# Designing a nanobody against a DUF2442 domain

The target is a bacterial DUF2442 domain-containing protein.

Target sequence: MPSLVAVSALPSYYLQVSYEDGTTGKVNLSHLVGQGVFSAWQDVSFFNQVKVGEFGELTWGQGIDLCPDALYLQLTGKSPEEVFPGSSLNSHA

Starting nanobody, numbered sequentially along the chain: QVQLQESGGGLVQAGGSLRLSCAASGSTVIGNMVTWYRQAPGKQREWVATMTSDGRTFYASSVEGRFTLSRDNAKNTVYLQMNSLKPEDTAVYYCNLVVDLVSYWGQGTQVTVSS

All structures and binding outcomes here come from computation, and none has been measured.

## The CDR2 and CDR3 contacts

What does T52L/G55K/S103M do to the starting design? In CDR2, Thr52 rests on target Pro80 and Gly55 has no lasting contact, while CDR3's Ser103 hydrogen-bonds to the backbones of target Asp65 and Cys67.

The combination is predicted to be helpful and becomes the incumbent, the design on which further mutants are built. Met103 keeps the backbone bond to Asp65 and trades the other for packing along target Asp65, Leu66 and Cys67. Leu52 stays on Pro80, Lys55 finds no partner, and binder Met33 and Leu101 release target Ala70 and Gln74, respectively. Methionine's extra packing may explain the gain, but its contribution is not isolated.

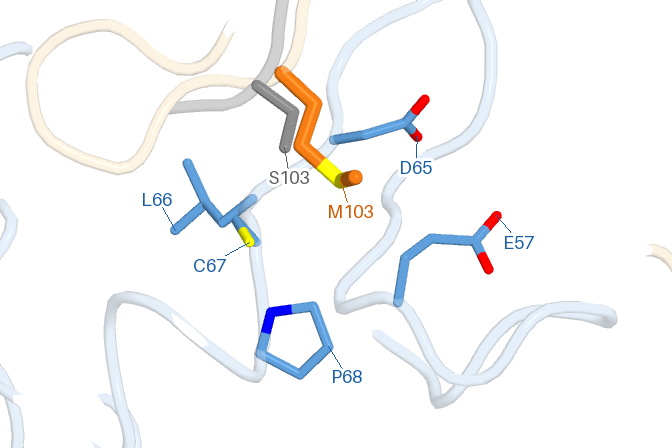
S103M beside target Asp65, Leu66 and Cys67, with the old side chain gray, the new one orange and target residues blue. Here and below, any dashes link polar atoms that lie close in one sampled model; a bond that most other predictions lack is treated as absent in the text.

How does L52V/R56P/L101P fare? Leu52 and Arg56 touch target Pro80, and Arg56 forms a salt bridge with target Glu81. In CDR3, Leu101 lies against target Ala70 and Leu71 and shares a backbone hydrogen bond with Cys67.

This mutant is predicted to be very harmful, and no reliable binding arrangement emerges. Proline lacks an amide hydrogen and restricts the backbone, so it could disrupt the Cys67 pairing or distort CDR2.

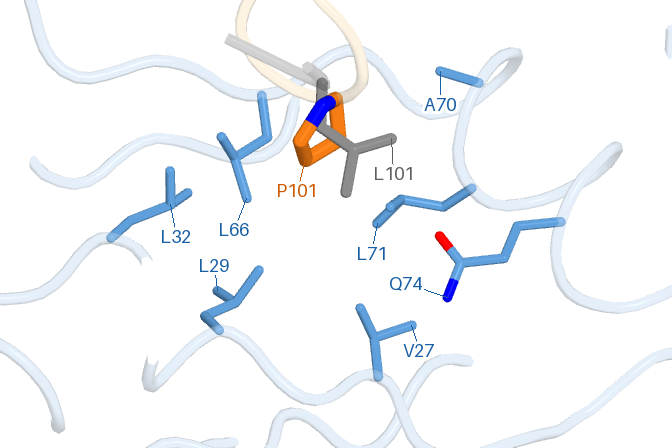
L101P with target Leu66, Ala70 and Leu71.

What about T50W/D100Q/L101I? CDR2's Thr50 meets target Phe84, CDR3's Asp100 grazes target His31 and Leu32, and Leu101 sits on the target helix at Ala70 and Leu71.

The set is predicted to be harmful. Trp50 reaches target Met1, Asp69, Leu73 and Phe84, and Gln100 brushes Ala70. Ile101 keeps the backbone bond but exchanges target Leu71 for Leu66. Binder Trp47 and Arg56 lose their packing on target Pro85 and Glu81, suggesting that the bulky new ring gains contacts at its neighbors' expense.

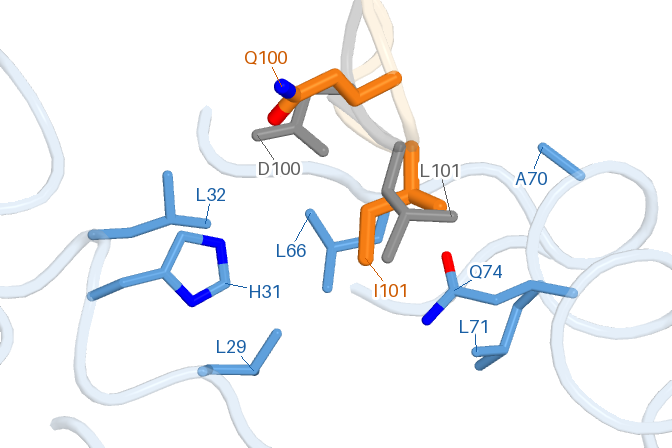
L101I and D100Q near target His31, Leu66, Ala70 and Leu71.

What happens with T50E/L101M, which replaces the threonine on target Phe84 and the leucine on target Ala70 and Leu71?

The pair is predicted to be strongly harmful, leaving the nanobody without a dependable placement. A negative charge beside a nonpolar ring is a plausible cause, though methionine may also fit poorly.

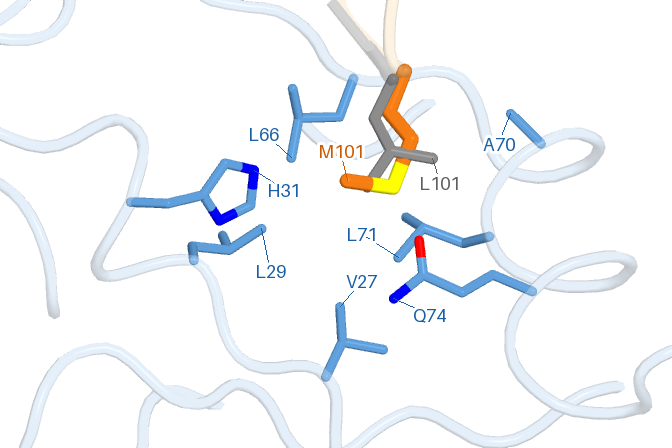
L101M among target Leu29, Leu66, Ala70 and Leu71.

## CDR2 and the patch around target Pro80

What follows from R56Q/F58I? Arg56 pairs with target Glu81, and CDR2's Phe58 spans target Pro80, Glu81 and Phe84.

These substitutions are predicted to be very harmful. Gln56 only skims Glu81, and Ile58 holds just Phe84. The nanobody shifts, bringing Leu101 onto target Gln74 while Trp47 and Thr50 leave Phe84 and Trp47 also leaves target Pro85. Isoleucine probably cannot cover the patch as a flat ring does.

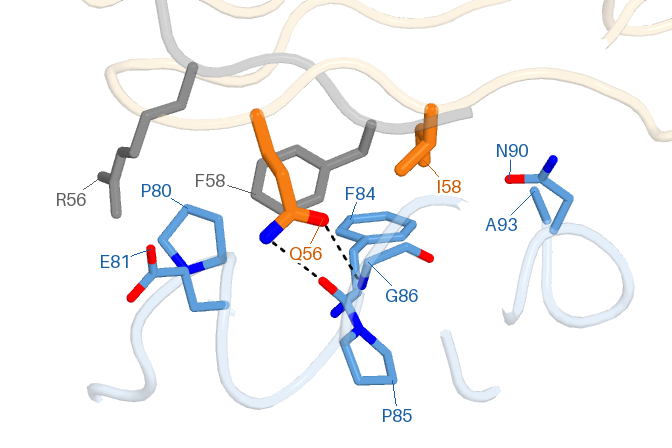
R56Q and F58I facing target Pro80, Glu81 and Phe84.

And R56T/F58V/M103S? It replaces the same CDR2 residues on target Pro80 and Glu81, plus the methionine lying along target Asp65 to Cys67.

The result is predicted to be severely harmful, with no trustworthy model of the complex. All three side chains shrink, which likely thins the packing in both loops at once.

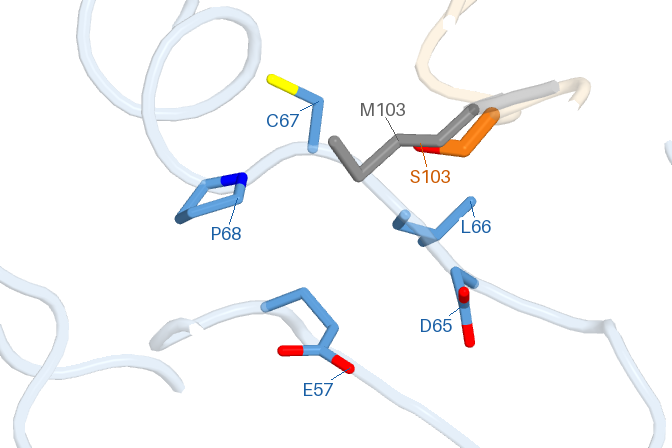
M103S alongside target Asp65, Leu66 and Cys67.

How does L52S/F58I compare? Both old residues touch target Pro80, and Phe58 also covers target Glu81 and Phe84.

It too is predicted to be very harmful. Ser52 still meets Pro80, but Ile58 again retains only Phe84. Since Arg56 is unchanged here, suspicion falls on the missing ring, although serine may contribute.

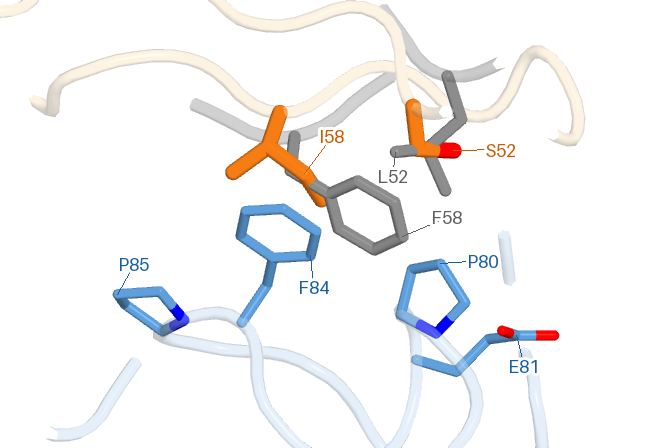
F58I and L52S by target Pro80, Glu81 and Phe84.

What comes of R56Q/V99I? Arg56 leans on target Pro80 and makes the salt bridge to Glu81, whereas CDR3's Val99 has no consistent target contact.

This pair is predicted to be helpful, and both substitutions join the incumbent. Gln56 lightly touches Pro80 and Glu81, and Ile99 stays off the target, so the contacts do not explain the gain. The salt bridge appears dispensable, which further implicates F58I in the outcome of R56Q/F58I.

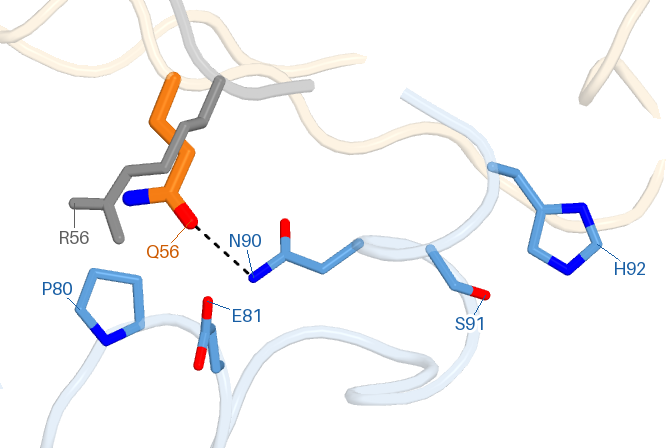
R56Q next to target Pro80 and Glu81.

What is the effect of L52R/Y104F, given that Leu52 rests on target Pro80 and CDR3's Tyr104 has no stable partner?

The mutant is predicted to be highly harmful, and its position on the target is uncertain. A long, charged arginine may suit the small nonpolar proline surface badly, but an effect of Y104F cannot be excluded.

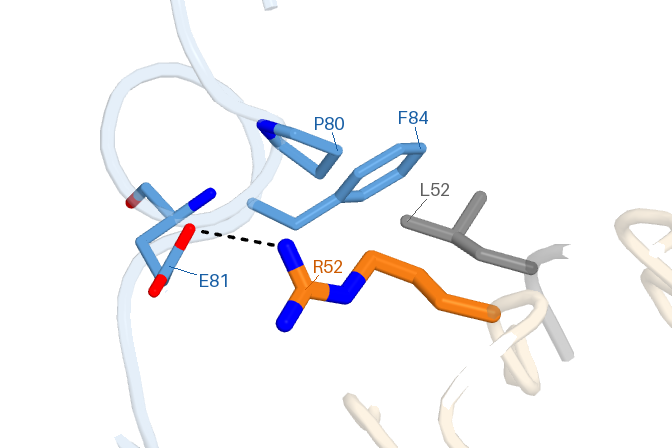
L52R with target Pro80, Glu81 and Phe84.

## Across the three CDRs

How does T50S/L101Q turn out? In this incumbent Thr50 has no persistent contact, while Leu101 still lies on target Ala70 and Leu71.

The change is predicted to be very harmful, yielding no credible complex. Glutamine would put a polar amide against nonpolar side chains, probably giving up water without finding replacement hydrogen bonds.

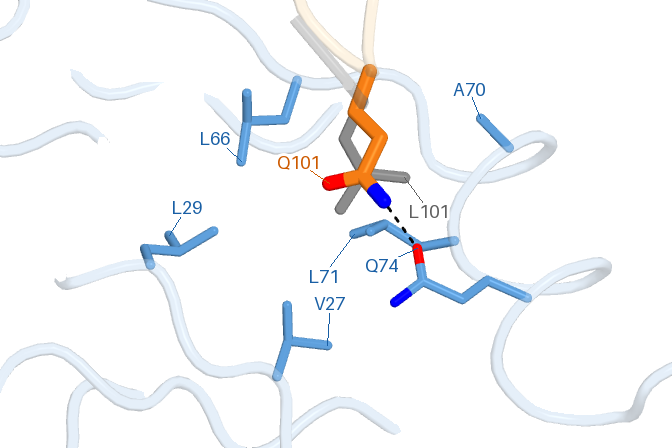
L101Q amid target Leu66, Ala70 and Leu71.

What about V29I/T57I? Neither Val29 in CDR1 nor Thr57 in CDR2 touches the target steadily.

Together they are predicted to be very helpful, and the incumbent takes on both. Neither isoleucine makes a steady contact, although binder Phe58 regains packing against target Glu81. Larger nonpolar side chains might support the loops' shape, but the contacts alone do not account for so large a gain.

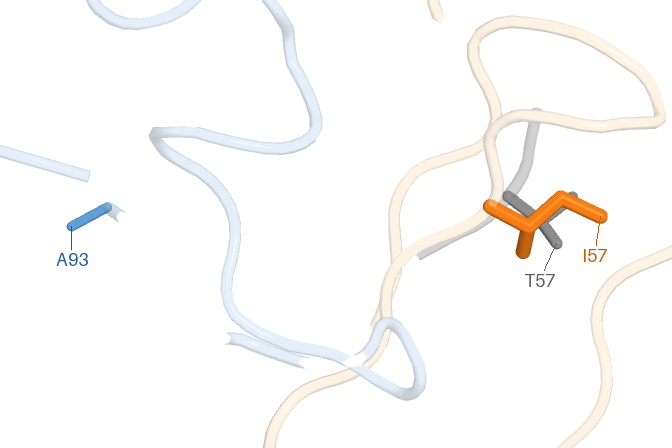
T57I shown with target Ala93.

Where does L52I/F58G/V102P lead? Leu52 touches target Pro80, Phe58 covers target Pro80, Glu81 and Phe84, and CDR3's Val102 nestles against target Phe38 and Leu66.

The trio is predicted to be strongly harmful. The nanobody moves, with Ile52 adding target Phe84, Pro102 adding target Leu32, and Asp100 and Leu101 reaching target Gln74. Gly58 merely grazes target Leu89, Trp47 leaves target Pro85, and Gln56 loses the incumbent's hydrogen bond to Glu81. The new contacts apparently cannot replace the ring.

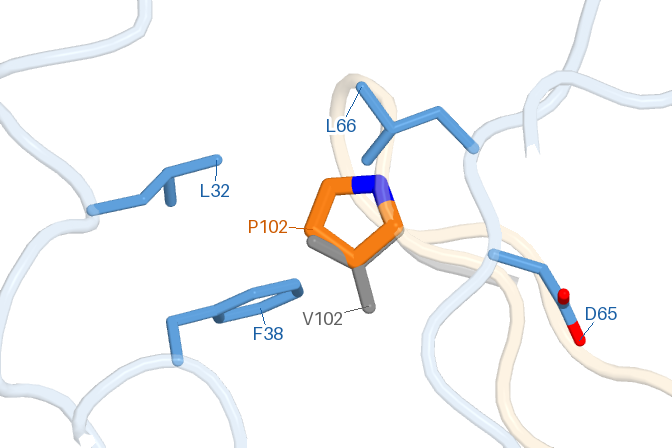
V102P beside target Leu32, Phe38 and Leu66.

What does Q56R/F58Y/M103S do? Gln56 hydrogen-bonds to target Glu81, Phe58 covers the surrounding patch, and Met103 runs along target Asp65 to Cys67.

It is predicted to be very harmful, and no binding geometry can be trusted. Two substitutions simply restore starting residues, so tyrosine's added hydroxyl is a suspect, together with the loss of methionine's packing.

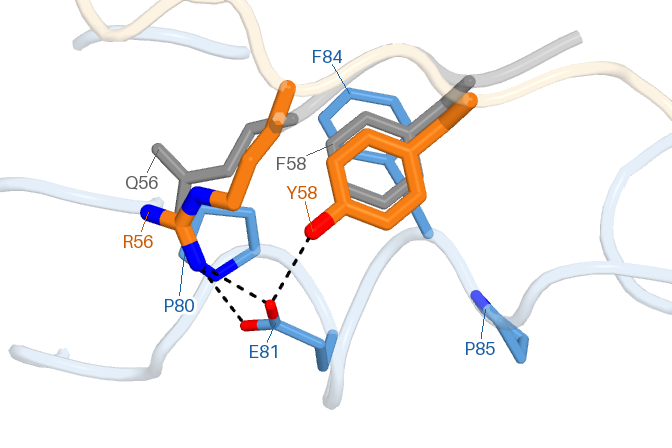
F58Y and Q56R near target Pro80, Glu81 and Phe84.

How does F58N/D100A/L101F fare? Phe58 lies on the patch around target Pro80, Asp100 now hydrogen-bonds to target His31, and Leu101 meets target Ala70 and Leu71.

This combination is predicted to be severely harmful, with no well-defined complex. Removing both an aromatic surface and a hydrogen-bonding side chain likely costs too much, whatever Phe101 contributes.

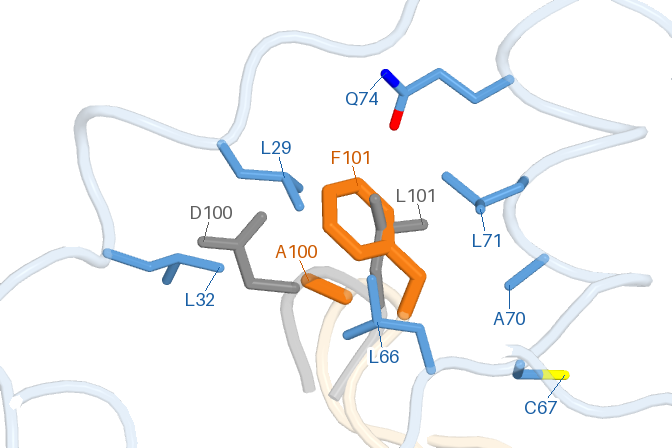
L101F and D100A with target Leu32, Cys67, Ala70 and Leu71.

What results from Y59L/D100N/M103A? CDR2's Tyr59 brushes target Pro85, Asp100 bonds to target His31, and Met103 covers target Asp65 to Cys67.

The mutant is predicted to be highly harmful. Leu59 gains a backbone hydrogen bond with target Gly86 and Leu101 reaches target Gln74, but Asn100 loses His31. Ala103 keeps its backbone bond yet falls short of Cys67. The CDR3 losses seem to outweigh the additions.

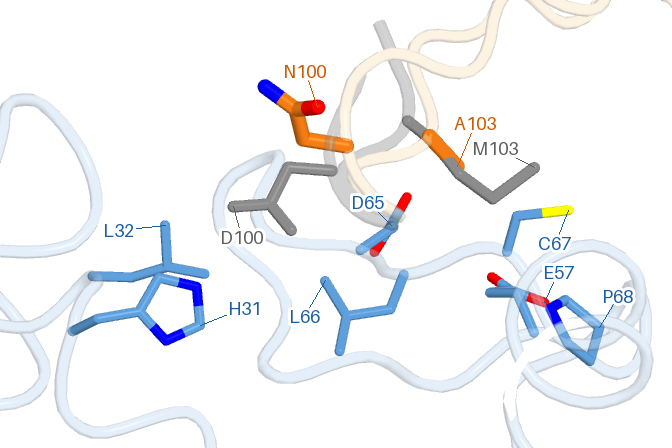
M103A and D100N by target His31, Asp65 and Cys67.

And Q56R/F58A/L101I? Gln56 bonds to target Glu81, Phe58 spans target Pro80, Glu81 and Phe84, and Leu101 contacts target Ala70 and Leu71.

These are predicted to be very harmful. In a shifted complex, Arg56 meets target Pro80, Glu81 and Leu89, Ile101 adds target Leu66, and Ala58 only skims target Ser88 and Leu89. Binder Trp47, Thr50 and Asp100 lose target Pro85, Phe84 and His31, respectively, suggesting that Phe58 helps orient the whole nanobody.

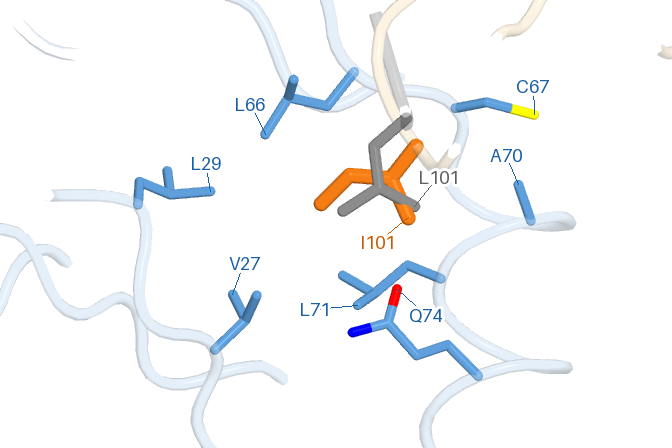
L101I among target Leu66, Cys67, Ala70 and Leu71.

## Around target Phe38 and Leu66

What happens with T50I/V102I? Thr50 touches target Phe84, and Val102 sits against target Phe38 and Leu66.

The pair is predicted to be strongly harmful. Both isoleucines keep those contacts and Ile102 adds target Leu32, but binder Met33, Trp47 and Asp100 lose target Ala70, Phe84 and His31, respectively. Even modest extra bulk may push neighboring contacts apart.

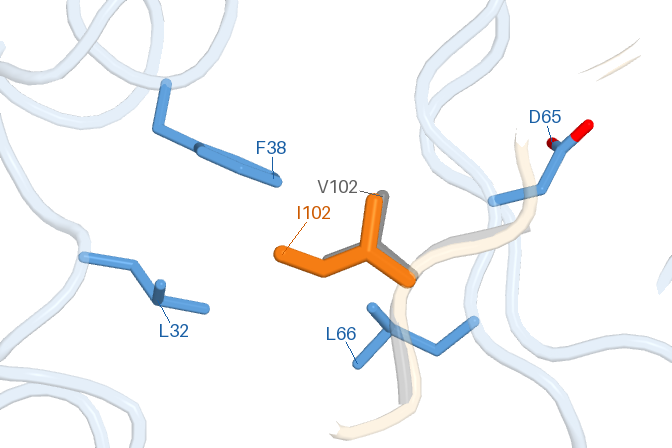
V102I facing target Leu32, Phe38 and Leu66.

How does F58Y/V102I compare? Phe58 rests on target Pro80, Glu81 and Phe84, and Val102 on target Phe38 and Leu66.

Though chemically conservative, it is predicted to be very harmful. Tyr58 hydrogen-bonds to Glu81 instead of packing against it, Ile102 loses Leu66, and Asp100 again parts from target His31. Both sites may need a close fit, though the two effects cannot be separated.

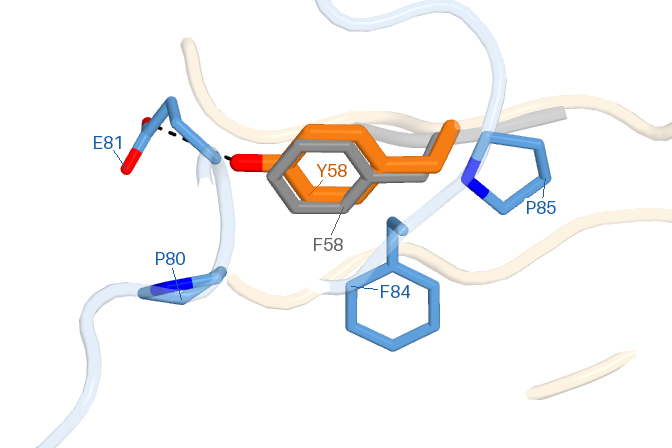
F58Y with target Pro80, Glu81 and Phe84.

What does L101F/V102M bring? Leu101 lies on target Ala70 and Leu71, next to Val102 on target Phe38 and Leu66.

This mutant is predicted to be harmful. Phe101 adds target Leu66 and Gln74, and Met102 adds target Val37 and Ile64. However, binder Met33 leaves Ala70, and framework Trp105 loses its hydrogen bond to target Asp65. The larger side chains may keep the rest of the interface from seating closely.

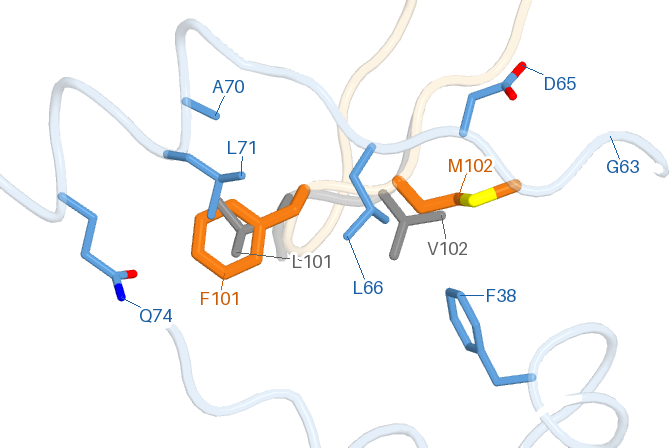
L101F and V102M near target Phe38, Leu66, Ala70 and Leu71.

## The whole interface

The best design overall carries V29I/T52L/G55K/R56Q/T57I/V99I/S103M. Relative to the start, this set is predicted to be very helpful, and the interface is modelled with confidence.

Final sequence: QVQLQESGGGLVQAGGSLRLSCAASGSTIIGNMVTWYRQAPGKQREWVATMLSDKQIFYASSVEGRFTLSRDNAKNTVYLQMNSLKPEDTAVYYCNLVIDLVMYWGQGTQVTVSS

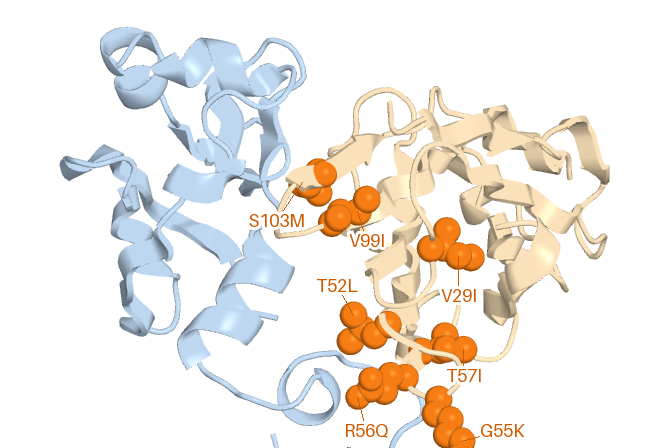
The final complex, with the target pale blue, the binder pale orange and side chains that differ from the start as orange spheres.

The predictions favor a binder that holds two largely nonpolar areas together. At one, CDR3 pairs its backbone with target Asp65 and Cys67 and presents moderately sized hydrophobic side chains: Leu101 on target Ala70 and Leu71, Val102 on target Phe38 and Leu66, and Met103 along the paired strand. Binder Asp100 and Trp105 add hydrogen bonds to target His31 and Asp65, while binder Met33, Arg45 and Val98 touch target Ala70, Phe55 and Cys67.

At the other, they favor phenylalanine at binder position 58, spread over target Pro80, Glu81 and Phe84 and flanked by binder Trp47, a small Thr50 and Leu52. Every mutant replacing it is predicted to be very harmful, although each carries other substitutions. Neutral glutamine suffices at position 56, and isoleucines at 29 and 57 are favored as a pair despite lacking steady contacts.

The predictions disfavor mutants that put charge at binder position 50 or 52, proline or a polar side chain at 101, a short side chain at 103, or extra bulk at 50, 101 or 102. Added contacts seem to count for little when they displace those that seat both loops.